# Varying a minibinder against profilin

The target is profilin from the lizard subfamily Lacertinae.

Target sequence: MNQTQSMLIDGLTRTKHVASAALIRIVDGNILATTPGFNIQSQALVFLQAFFKELLQVRRDGLYFKDRYYKCVRADDHSIYLKGKDNGVILAKTGTFIVVGTYAQGMYPSVCVEAVEKLADYFRAKGN

Starting binder sequence: NPPKLFLEGLKELSEASGKKFSPQNFLKHHKRLVDLYKESGVSEKEYKEILKEYKEFKKYIDSL

Structure prediction before any mutation:
Amino acid sequence: MNQTQSMLIDGLTRTKHVASAALIRIVDGNILATTPGFNIQSQALVFLQAFFKELLQVRRDGLYFKDRYYKCVRADDHSIYLKGKDNGVILAKTGTFIVVGTYAQGMYPSVCVEAVEKLADYFRAKGN
Amino acid sequence: NPPKLFLEGLKELSEASGKKFSPQNFLKHHKRLVDLYKESGVSEKEYKEILKEYKEFKKYIDSL
């Protein structure tokens, strides 16, 4: 299970448009897998709160974290797309997980979104 | 050919997950992302950039 989750998360970077990625378990906020060097421990709670407590605020105002402002491109029960100046954060929520993917300067946001959403759909198809 | 190279990554991800990659579904999702950019009030420059990217992918995929 953890090996498969790690392989799938690492596989997102093979698209060349996912700079970093992580898998968050919703029930406790634990980080089950990350790409190397992606330190999102402090962001896991922020992302959970965005989906579960602050969705309308995020949709209206965007989101601050790590001293950067991110404009909200999409925020609903299943997905939050955040855009910074030259980067972005894509979140997809399943029944069990939040799949996190980021893109950096020079990467296509559309490919990052597609990759993250496909992985979330894979987990949903498995009953998560 | 940048669109071709980038779509190969998505194809590999889909195949690793046991799913067939659908370029037409990617275009549909990309078009929705373009619309979301416009609706969210990103700058004109940002909107034109995502629209240009969509048009590049569409041109490549239509040529397949």

Every structure and every effect on binding described here is computed, not measured.

## Variant 1: Asn1Glu and Glu46Asp

The binder's Asn1, which has no stable contact with profilin, becomes glutamate. In helix 3, Glu46, which forms a salt bridge with the target's Lys83, shortens to aspartate.

Predicted affinity improves over the start, making this variant the current lead. Glu1 finds no steady partner, Asp46 keeps the bridge, and the binder's Ser40 gains a backbone hydrogen bond to profilin's Lys71. The shorter acid may let this region settle closer, but either edit could be responsible.

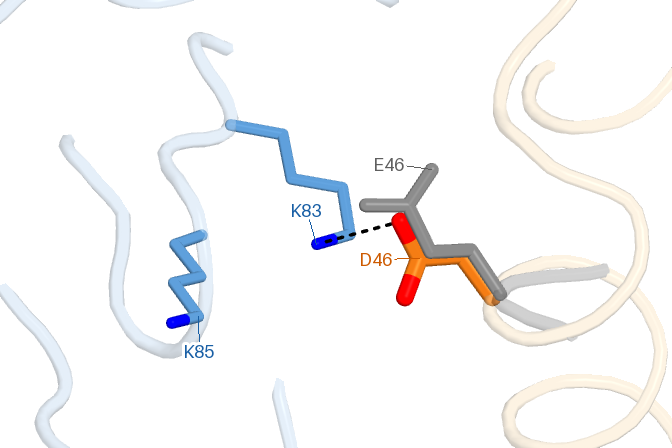
Glu46Asp, with the old side chain in gray, the new one in orange, and the target's Lys83 and Lys85 in blue. These views use one predicted model apiece and draw its polar contacts as dashes; the text goes by what most predictions agree on, which may be fewer bonds.

## Variant 2: Leu10Tyr and Ser17Phe

Two aromatic rings enter helix 1 of the binder. Leu10 rests against profilin's Val111, Glu114 and Ala115, and Ser17 against the target's Tyr122.

With these edits, the binder would be expected to bind about as before, so neither is kept. Tyr10 hydrogen-bonds to the target's Glu114 and reaches Lys118, but leaves Val111 and Ala115. Phe17 spreads across profilin's Leu8, Lys118, Leu119 and Tyr122. A gain at one position may offset a loss at the other.

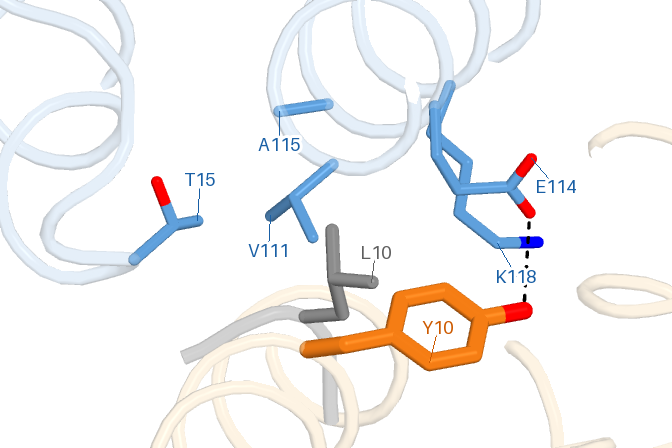
Leu10Tyr beside the target's Val111, Glu114, Ala115 and Lys118.

## Variant 3: Glu12Ala

Glu12, in helix 1, forms a salt bridge with profilin's Arg14. Alanine removes its charge.

The edit is neutral for predicted binding, and the current lead stands. Ala12 has no lasting contact, and the binder's Arg32 now sits near the like-charged Arg74 of the target. The bridge is probably worth little, as is common when water competes for both partners.

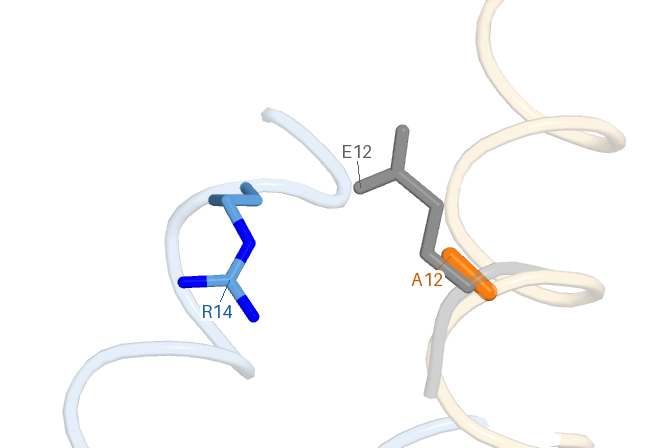
Glu12Ala beside the target's Arg14.

## Variant 4: Leu33Thr

Leu33, in helix 2, nestles against profilin's Tyr81, Pro109 and Ser110. It becomes the smaller, more polar threonine.

Computed affinity falls below that of the current lead, and the edit is dropped. Thr33 only grazes the target's Tyr81 and Val113, while the binder's Phe26, His29 and Ile50 each lose some packing. New hydrogen bonds elsewhere, to profilin's Tyr103 and Tyr108, do not compensate. Threonine likely leaves a hydrophobic space underfilled, loosening its surroundings.

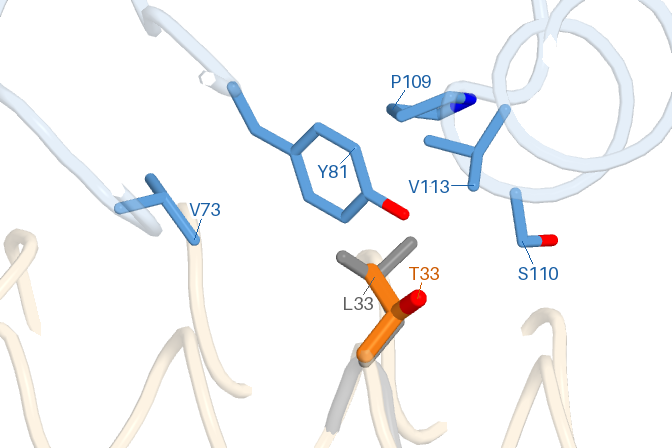
Leu33Thr among the target's Tyr81, Pro109, Ser110 and Val113.

## Variant 5: Ser17Asp and Phe26Ile

The binder's Ser17, next to profilin's Tyr122, becomes aspartate. Phe26, which reaches from helix 2 across the target's Ser110, Val111 and Glu114, becomes isoleucine.

Adopting this pair would bring a large predicted loss of binding, so it is set aside. Asp17 still meets the target's Tyr122, but Ile26 just brushes its Glu114, and the binder's Phe57 loses profilin's Val111. Removing the broad ring is a plausible cause, though a charge near hydrophobic residues at position 17 could also cost.

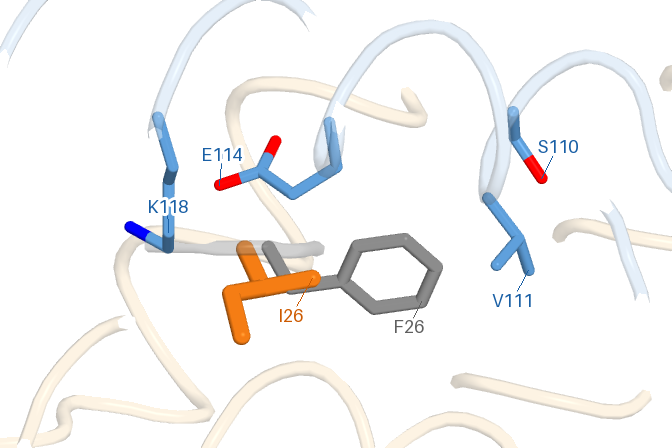
Phe26Ile against the target's Ser110, Val111 and Glu114.

## Variant 6: Leu10Phe and Leu36Gln

Phenylalanine replaces the binder's Leu10, over profilin's Val111, Glu114 and Ala115. Glutamine replaces Leu36 in helix 2, which leans on the target's Arg74 and Tyr81.

Modelled affinity stays level with the current lead, which is retained. Phe10 holds the leucine's partners and adds profilin's Lys118, while Gln36 keeps only the target's Arg74. The binder's Phe6 also loses profilin's His17 and Tyr108, so packing seems to be redistributed without net benefit.

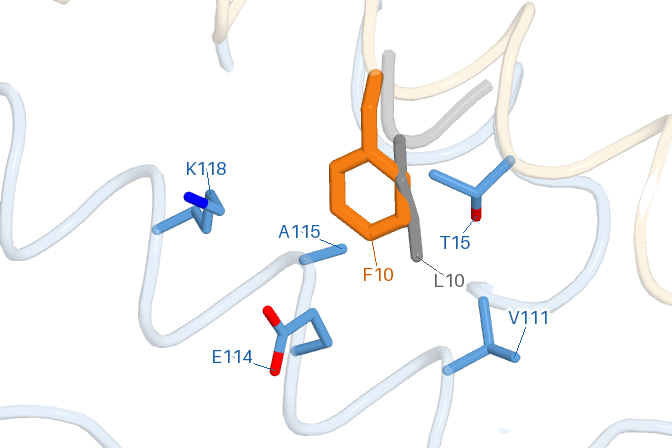
Leu10Phe beside the target's Val111, Glu114, Ala115 and Lys118.

## Variant 7: Leu33Ser and Leu36Trp

One leucine of helix 2 shrinks and another grows. Leu33 contacts profilin's Tyr81, Pro109 and Ser110, while Leu36, a turn along the binder, contacts the target's Arg74 and Tyr81.

The pair is strongly unfavorable for predicted binding and is discarded. The binder can no longer be placed reliably on profilin, so there are no new contacts to interpret. Serine probably underfills position 33, as threonine seemed to, though the bulky tryptophan may share the blame.

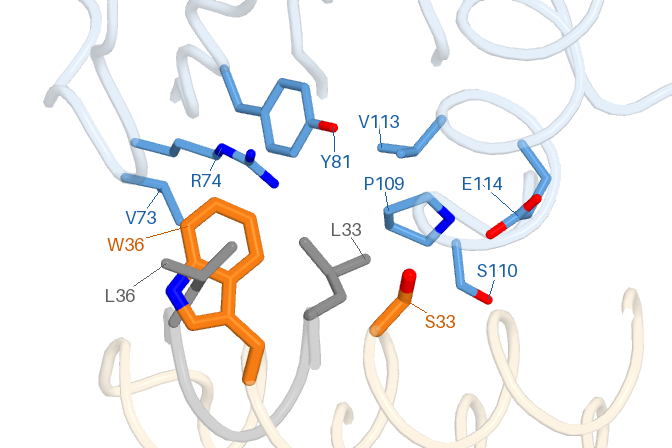
Leu33Ser and Leu36Trp with the target's Arg74, Tyr81, Pro109 and Ser110.

## Variant 8: Leu5Glu and Ser17Leu

In helix 1, Leu5 has no regular partner on the target and becomes glutamate. Ser17, which touches only profilin's Tyr122, becomes leucine.

Taking on both edits is predicted to improve binding, and this variant becomes the current lead. Leu17 lies against the target's Lys118, Leu119 and Tyr122. The binder's Leu13 gains profilin's Thr15, while the binder's Glu12 loses its salt bridge. Leucine plausibly covers more nonpolar surface than serine can, although Glu5, still without stable contacts, may contribute too.

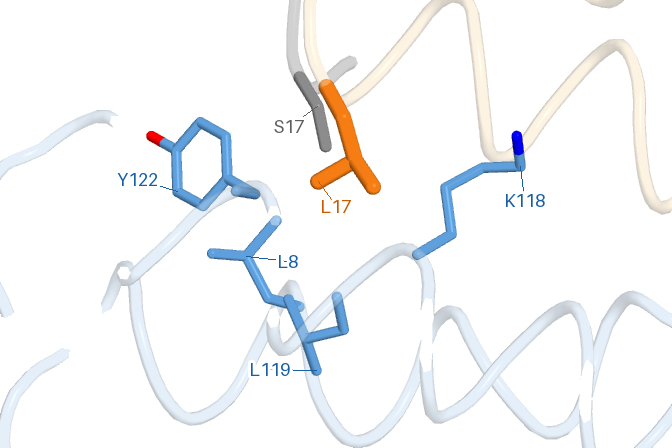
Ser17Leu among the target's Leu8, Lys118, Leu119 and Tyr122.

## Variant 9: Phe6Met and Asp46Phe

Phe6 in helix 1, which now touches profilin's His17 and Val111, becomes methionine. The binder's Asp46, paired with the target's Lys83, becomes phenylalanine.

Predicted affinity shows no real departure from the current lead, so neither edit carries forward. Met6 contacts profilin's Tyr108 and Val111, and Phe46 rests on the target's Lys83 without a salt bridge. Packing also shifts along helix 1. Either the bridge is dispensable or these other changes mask its loss.

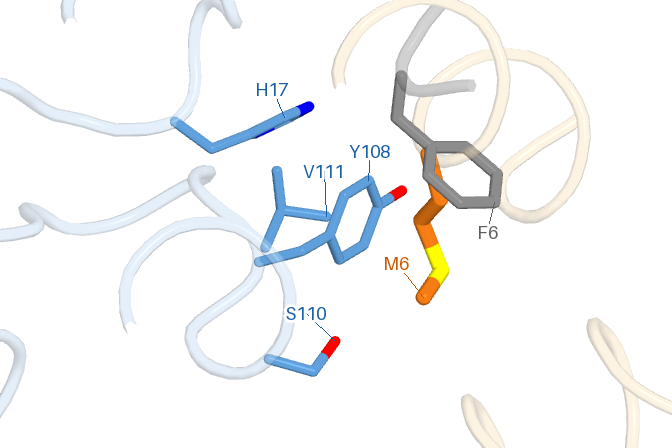
Phe6Met near the target's His17, Tyr108 and Val111.

## Variant 10: His29Asn

His29, in helix 2, hydrogen-bonds to profilin's Glu114. Asparagine takes its place.

Were the binder to take on this edit, its computed binding would hardly change, and histidine stays. Asn29 bonds to the same glutamate, which suggests that a hydrogen-bond donor serves here with or without a ring.

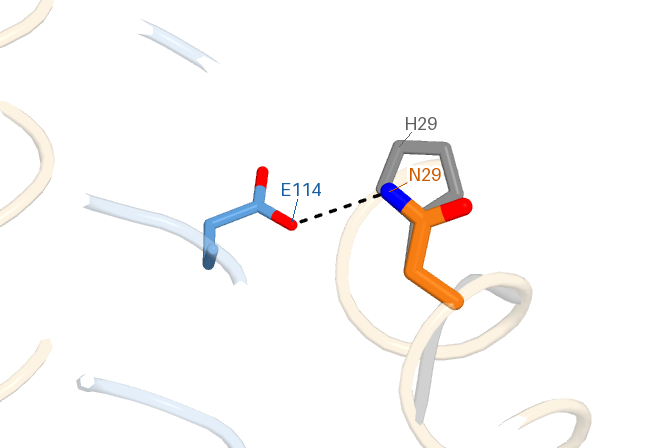
His29Asn beside the target's Glu114.

## Variant 11: Phe6Ala

The binder's Phe6, whose ring lies against profilin's His17 and Val111, is cut back to alanine.

The edit is favorable for predicted binding and joins the current lead. Ala6 touches the target's Tyr108 instead, with no changes elsewhere. The contacts do not readily explain the gain; perhaps a small side chain with a strong preference for helices lets helix 1 sit more comfortably.

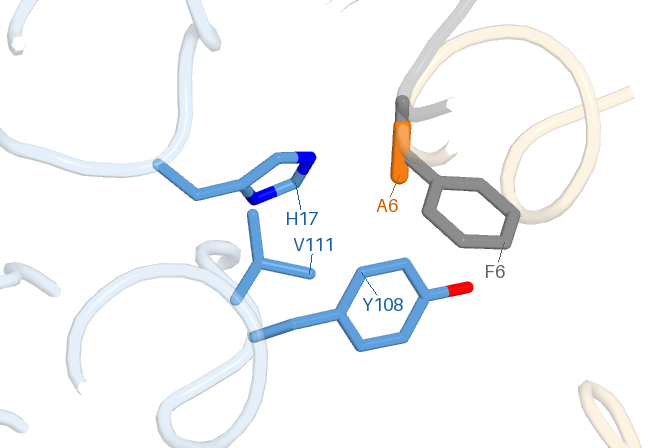
Phe6Ala near the target's His17, Tyr108 and Val111.

## Variant 12: Asp46Gln and Glu53Ile

Helix 3 gives up two negative charges: Asp46, bridged to profilin's Lys83, and Glu53, which lies along the target's Tyr108.

Expected affinity roughly matches the current lead, which stays in place. Gln46 still touches profilin's Lys83 and hydrogen-bonds to the backbone of its Gly84 and Lys85. Ile53 keeps the tyrosine contact. The new hydrogen bonds may stand in for the salt bridge.

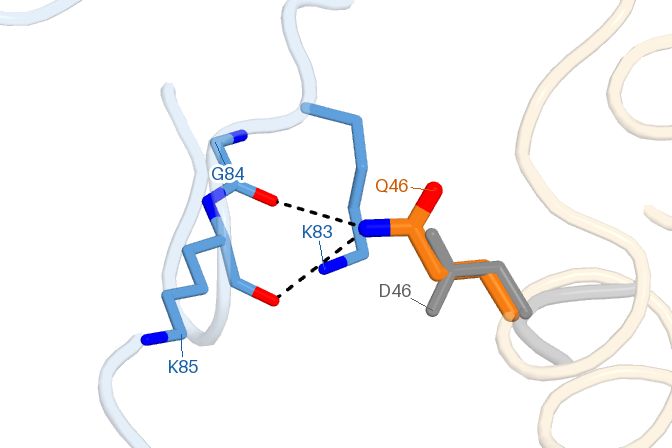
Asp46Gln beside the target's Lys83, Gly84 and Lys85.

## Variant 13: Gly9Ala

Gly9, in helix 1, scarcely reaches profilin's Thr15. Alanine adds a methyl group.

Making this edit would leave modelled binding about the same, so glycine remains. Ala9 now rests on that threonine, and the binder's Tyr37 gains a hydrogen bond to the target's Tyr103. The added contact is presumably too modest to matter.

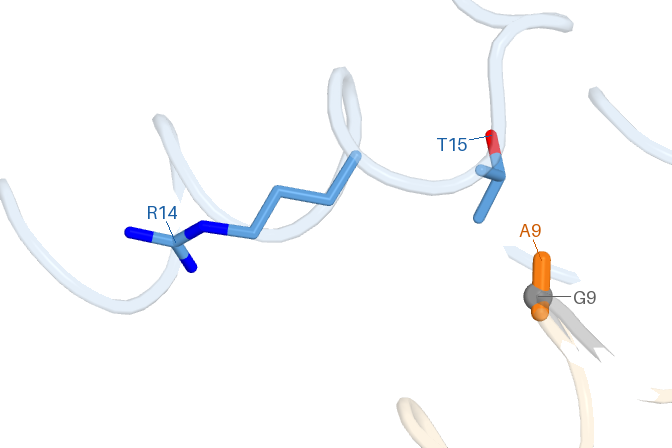
Gly9Ala near the target's Arg14 and Thr15.

## Variant 14: Ser14Gln

Ser14, in helix 1, sits against profilin's Lys118 and is lengthened to glutamine.

The edit is predicted to be neutral for binding and is not kept. Gln14 touches the same lysine, but the binder's Phe21 loses its contact there. One side chain may simply be displacing another.

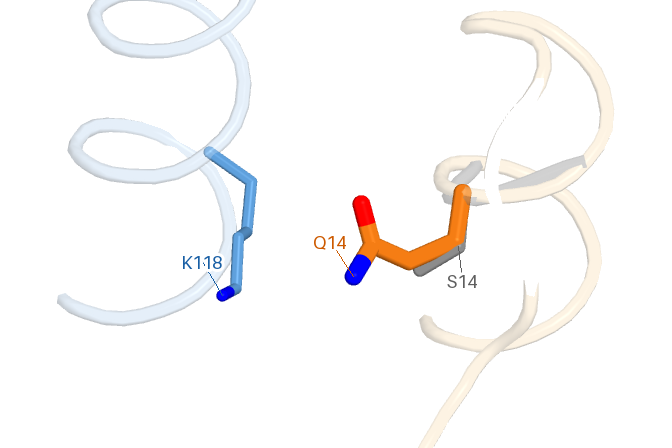
Ser14Gln beside the target's Lys118.

## Variant 15: His30Met and Leu33Phe

In helix 2, His30 hydrogen-bonds to profilin's Ser110 and becomes methionine. The binder's Leu33, against the target's Tyr81, Pro109 and Ser110, becomes phenylalanine.

Computed affinity is on a par with the current lead, which holds. Met30 keeps the serine contact without the hydrogen bond, while Phe33 retains the leucine's partners and adds profilin's Val113. Taken with the threonine and serine variants, this suggests that position 33 needs hydrophobic bulk more than one exact shape.

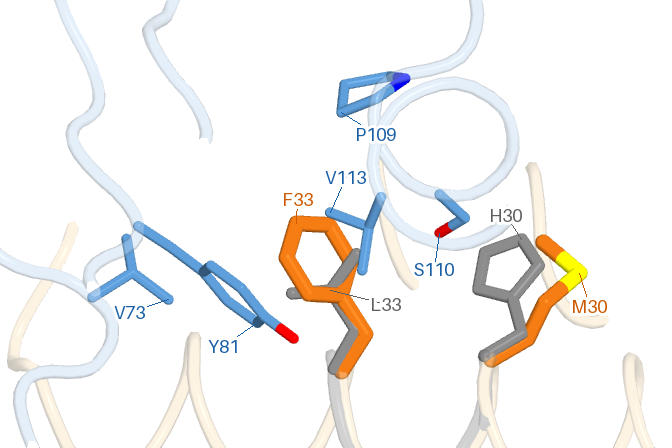
His30Met and Leu33Phe with the target's Tyr81, Pro109, Ser110 and Val113.

## Variant 16: Gly9Thr

The binder's Gly9, in only glancing contact with profilin's Thr15, becomes threonine.

With this edit, no appreciable change in binding would be expected, and the current lead is unchanged. Thr9 presses against the target's Thr15 and hydrogen-bonds to its backbone. However, the binder's Leu13 and Leu10 lose profilin's Thr15 and Ala115, respectively, which may cancel the benefit.

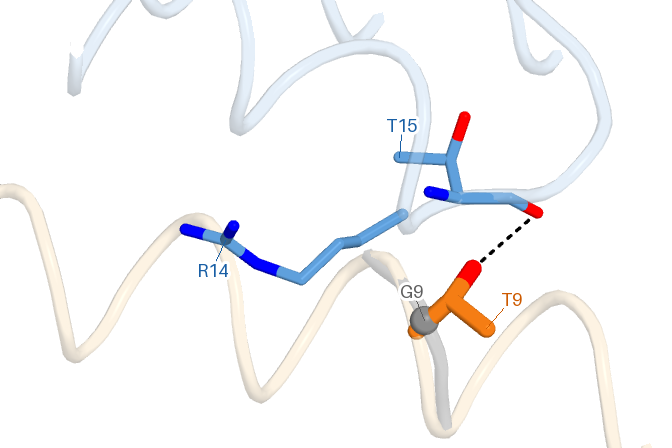
Gly9Thr near the target's Arg14 and Thr15.

## Variant 17: Leu17Thr and Leu36Glu

Two binder leucines turn polar: Leu17, which covers profilin's Lys118, Leu119 and Tyr122, and Leu36, which meets the target's Arg74 and Tyr81.

The pair is neutral for modelled binding and is left out. Thr17 keeps only profilin's Tyr122, while Glu36 gives up the target's Tyr81 but forms a salt bridge with its Arg74. That bridge may repay the lost packing, or leucine at position 17 may matter less than its contacts suggest.

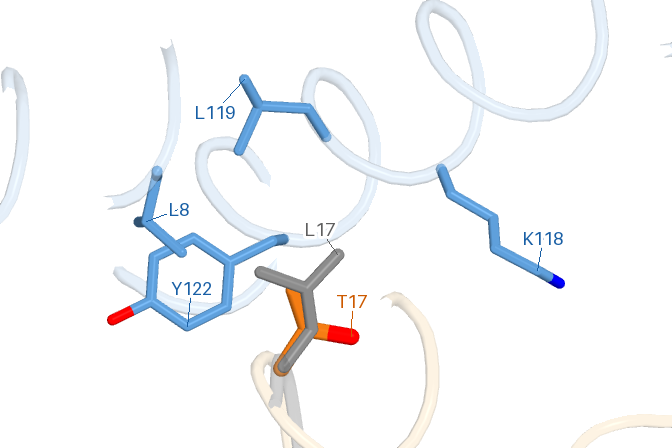
Leu17Thr among the target's Leu8, Lys118, Leu119 and Tyr122.

## Variant 18: Pro2Val

Pro2, at the start of helix 1, touches profilin's Tyr108. It becomes valine.

Predicted affinity remains close to that of the current lead, so proline stays. Val2 meets the same tyrosine, and either compact nonpolar side chain appears adequate.

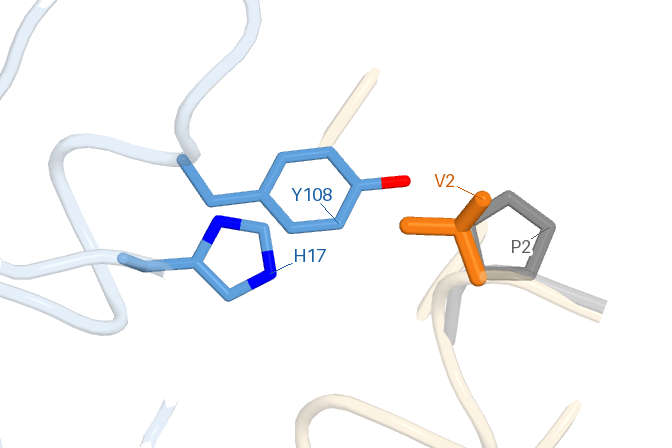
Pro2Val near the target's His17 and Tyr108.

## Variant 19: Ser14Trp and Glu53Tyr

Large aromatics replace the binder's Ser14, beside profilin's Lys118, and the binder's Glu53, beside profilin's Tyr108.

Were the binder to adopt both, predicted binding would be much the same, so neither is retained. Trp14 contacts the target's Glu114 and Lys118, and Tyr53 spans the target's Tyr108 and Pro109. The binder's Lys19 gains profilin's Lys118 as the binder's Phe21 loses it. As with Ser14Gln, the added bulk may partly replace existing packing.

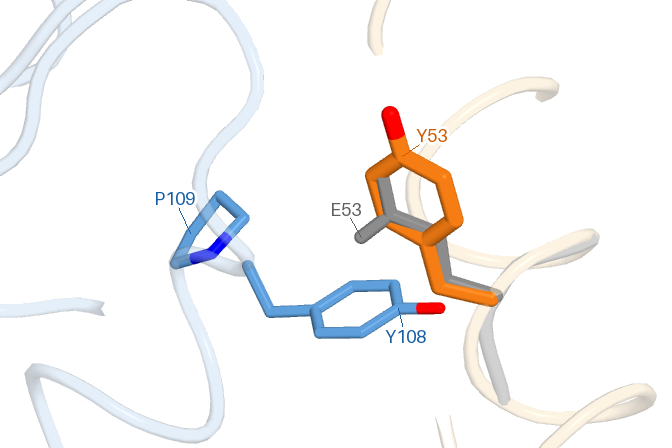
Glu53Tyr beside the target's Tyr108 and Pro109.

## The best design

Variant 11 is the best overall, with predicted binding far better than the start and a confidently modelled interface. It carries Asn1Glu, Leu5Glu, Phe6Ala, Ser17Leu and Glu46Asp.

Final sequence: EPPKEALEGLKELSEALGKKFSPQNFLKHHKRLVDLYKESGVSEKDYKEILKEYKEFKKYIDSL

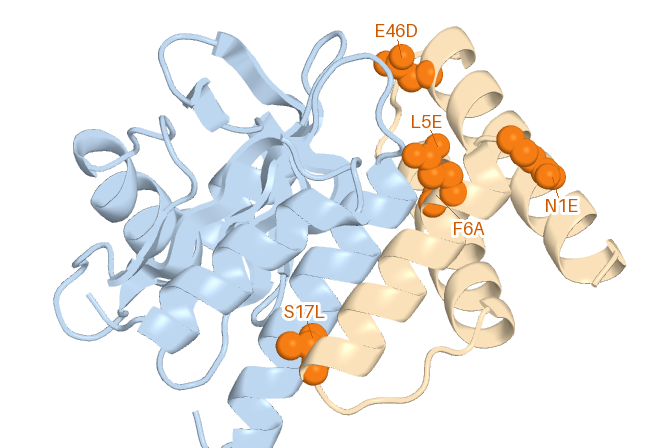
The whole final complex, with profilin in pale blue, the binder in pale orange, and side chains that differ from the start as orange spheres.

## What profilin wants from a binder

The predictions most clearly favor a large hydrophobic residue at binder position 33, against profilin's Tyr81, Pro109 and Ser110. Leucine fits and phenylalanine appears tolerated. They also favor keeping the binder's Phe26 over the target's Ser110, Val111 and Glu114, although that evidence comes from a paired edit.

Along helix 1, the favored design lays Leu10, Leu13 and Leu17 against profilin's helices, with the benefit of Leu17 never isolated. At position 6, alanine is preferred to phenylalanine, the only improvement traceable to a single edit.

Polar contacts look more flexible. The best design pairs its His29, His30 and Asp46 with profilin's Glu114, Ser110 and Lys83, respectively, yet variants replacing each are predicted to bind about as well. Extra bulk at binder positions 9, 10 and 14 brings no evident benefit, perhaps because new contacts often displace old ones.

Above all, the predictions argue against a small polar side chain at position 33, and against combining loss of the ring at position 26 with an acid at position 17.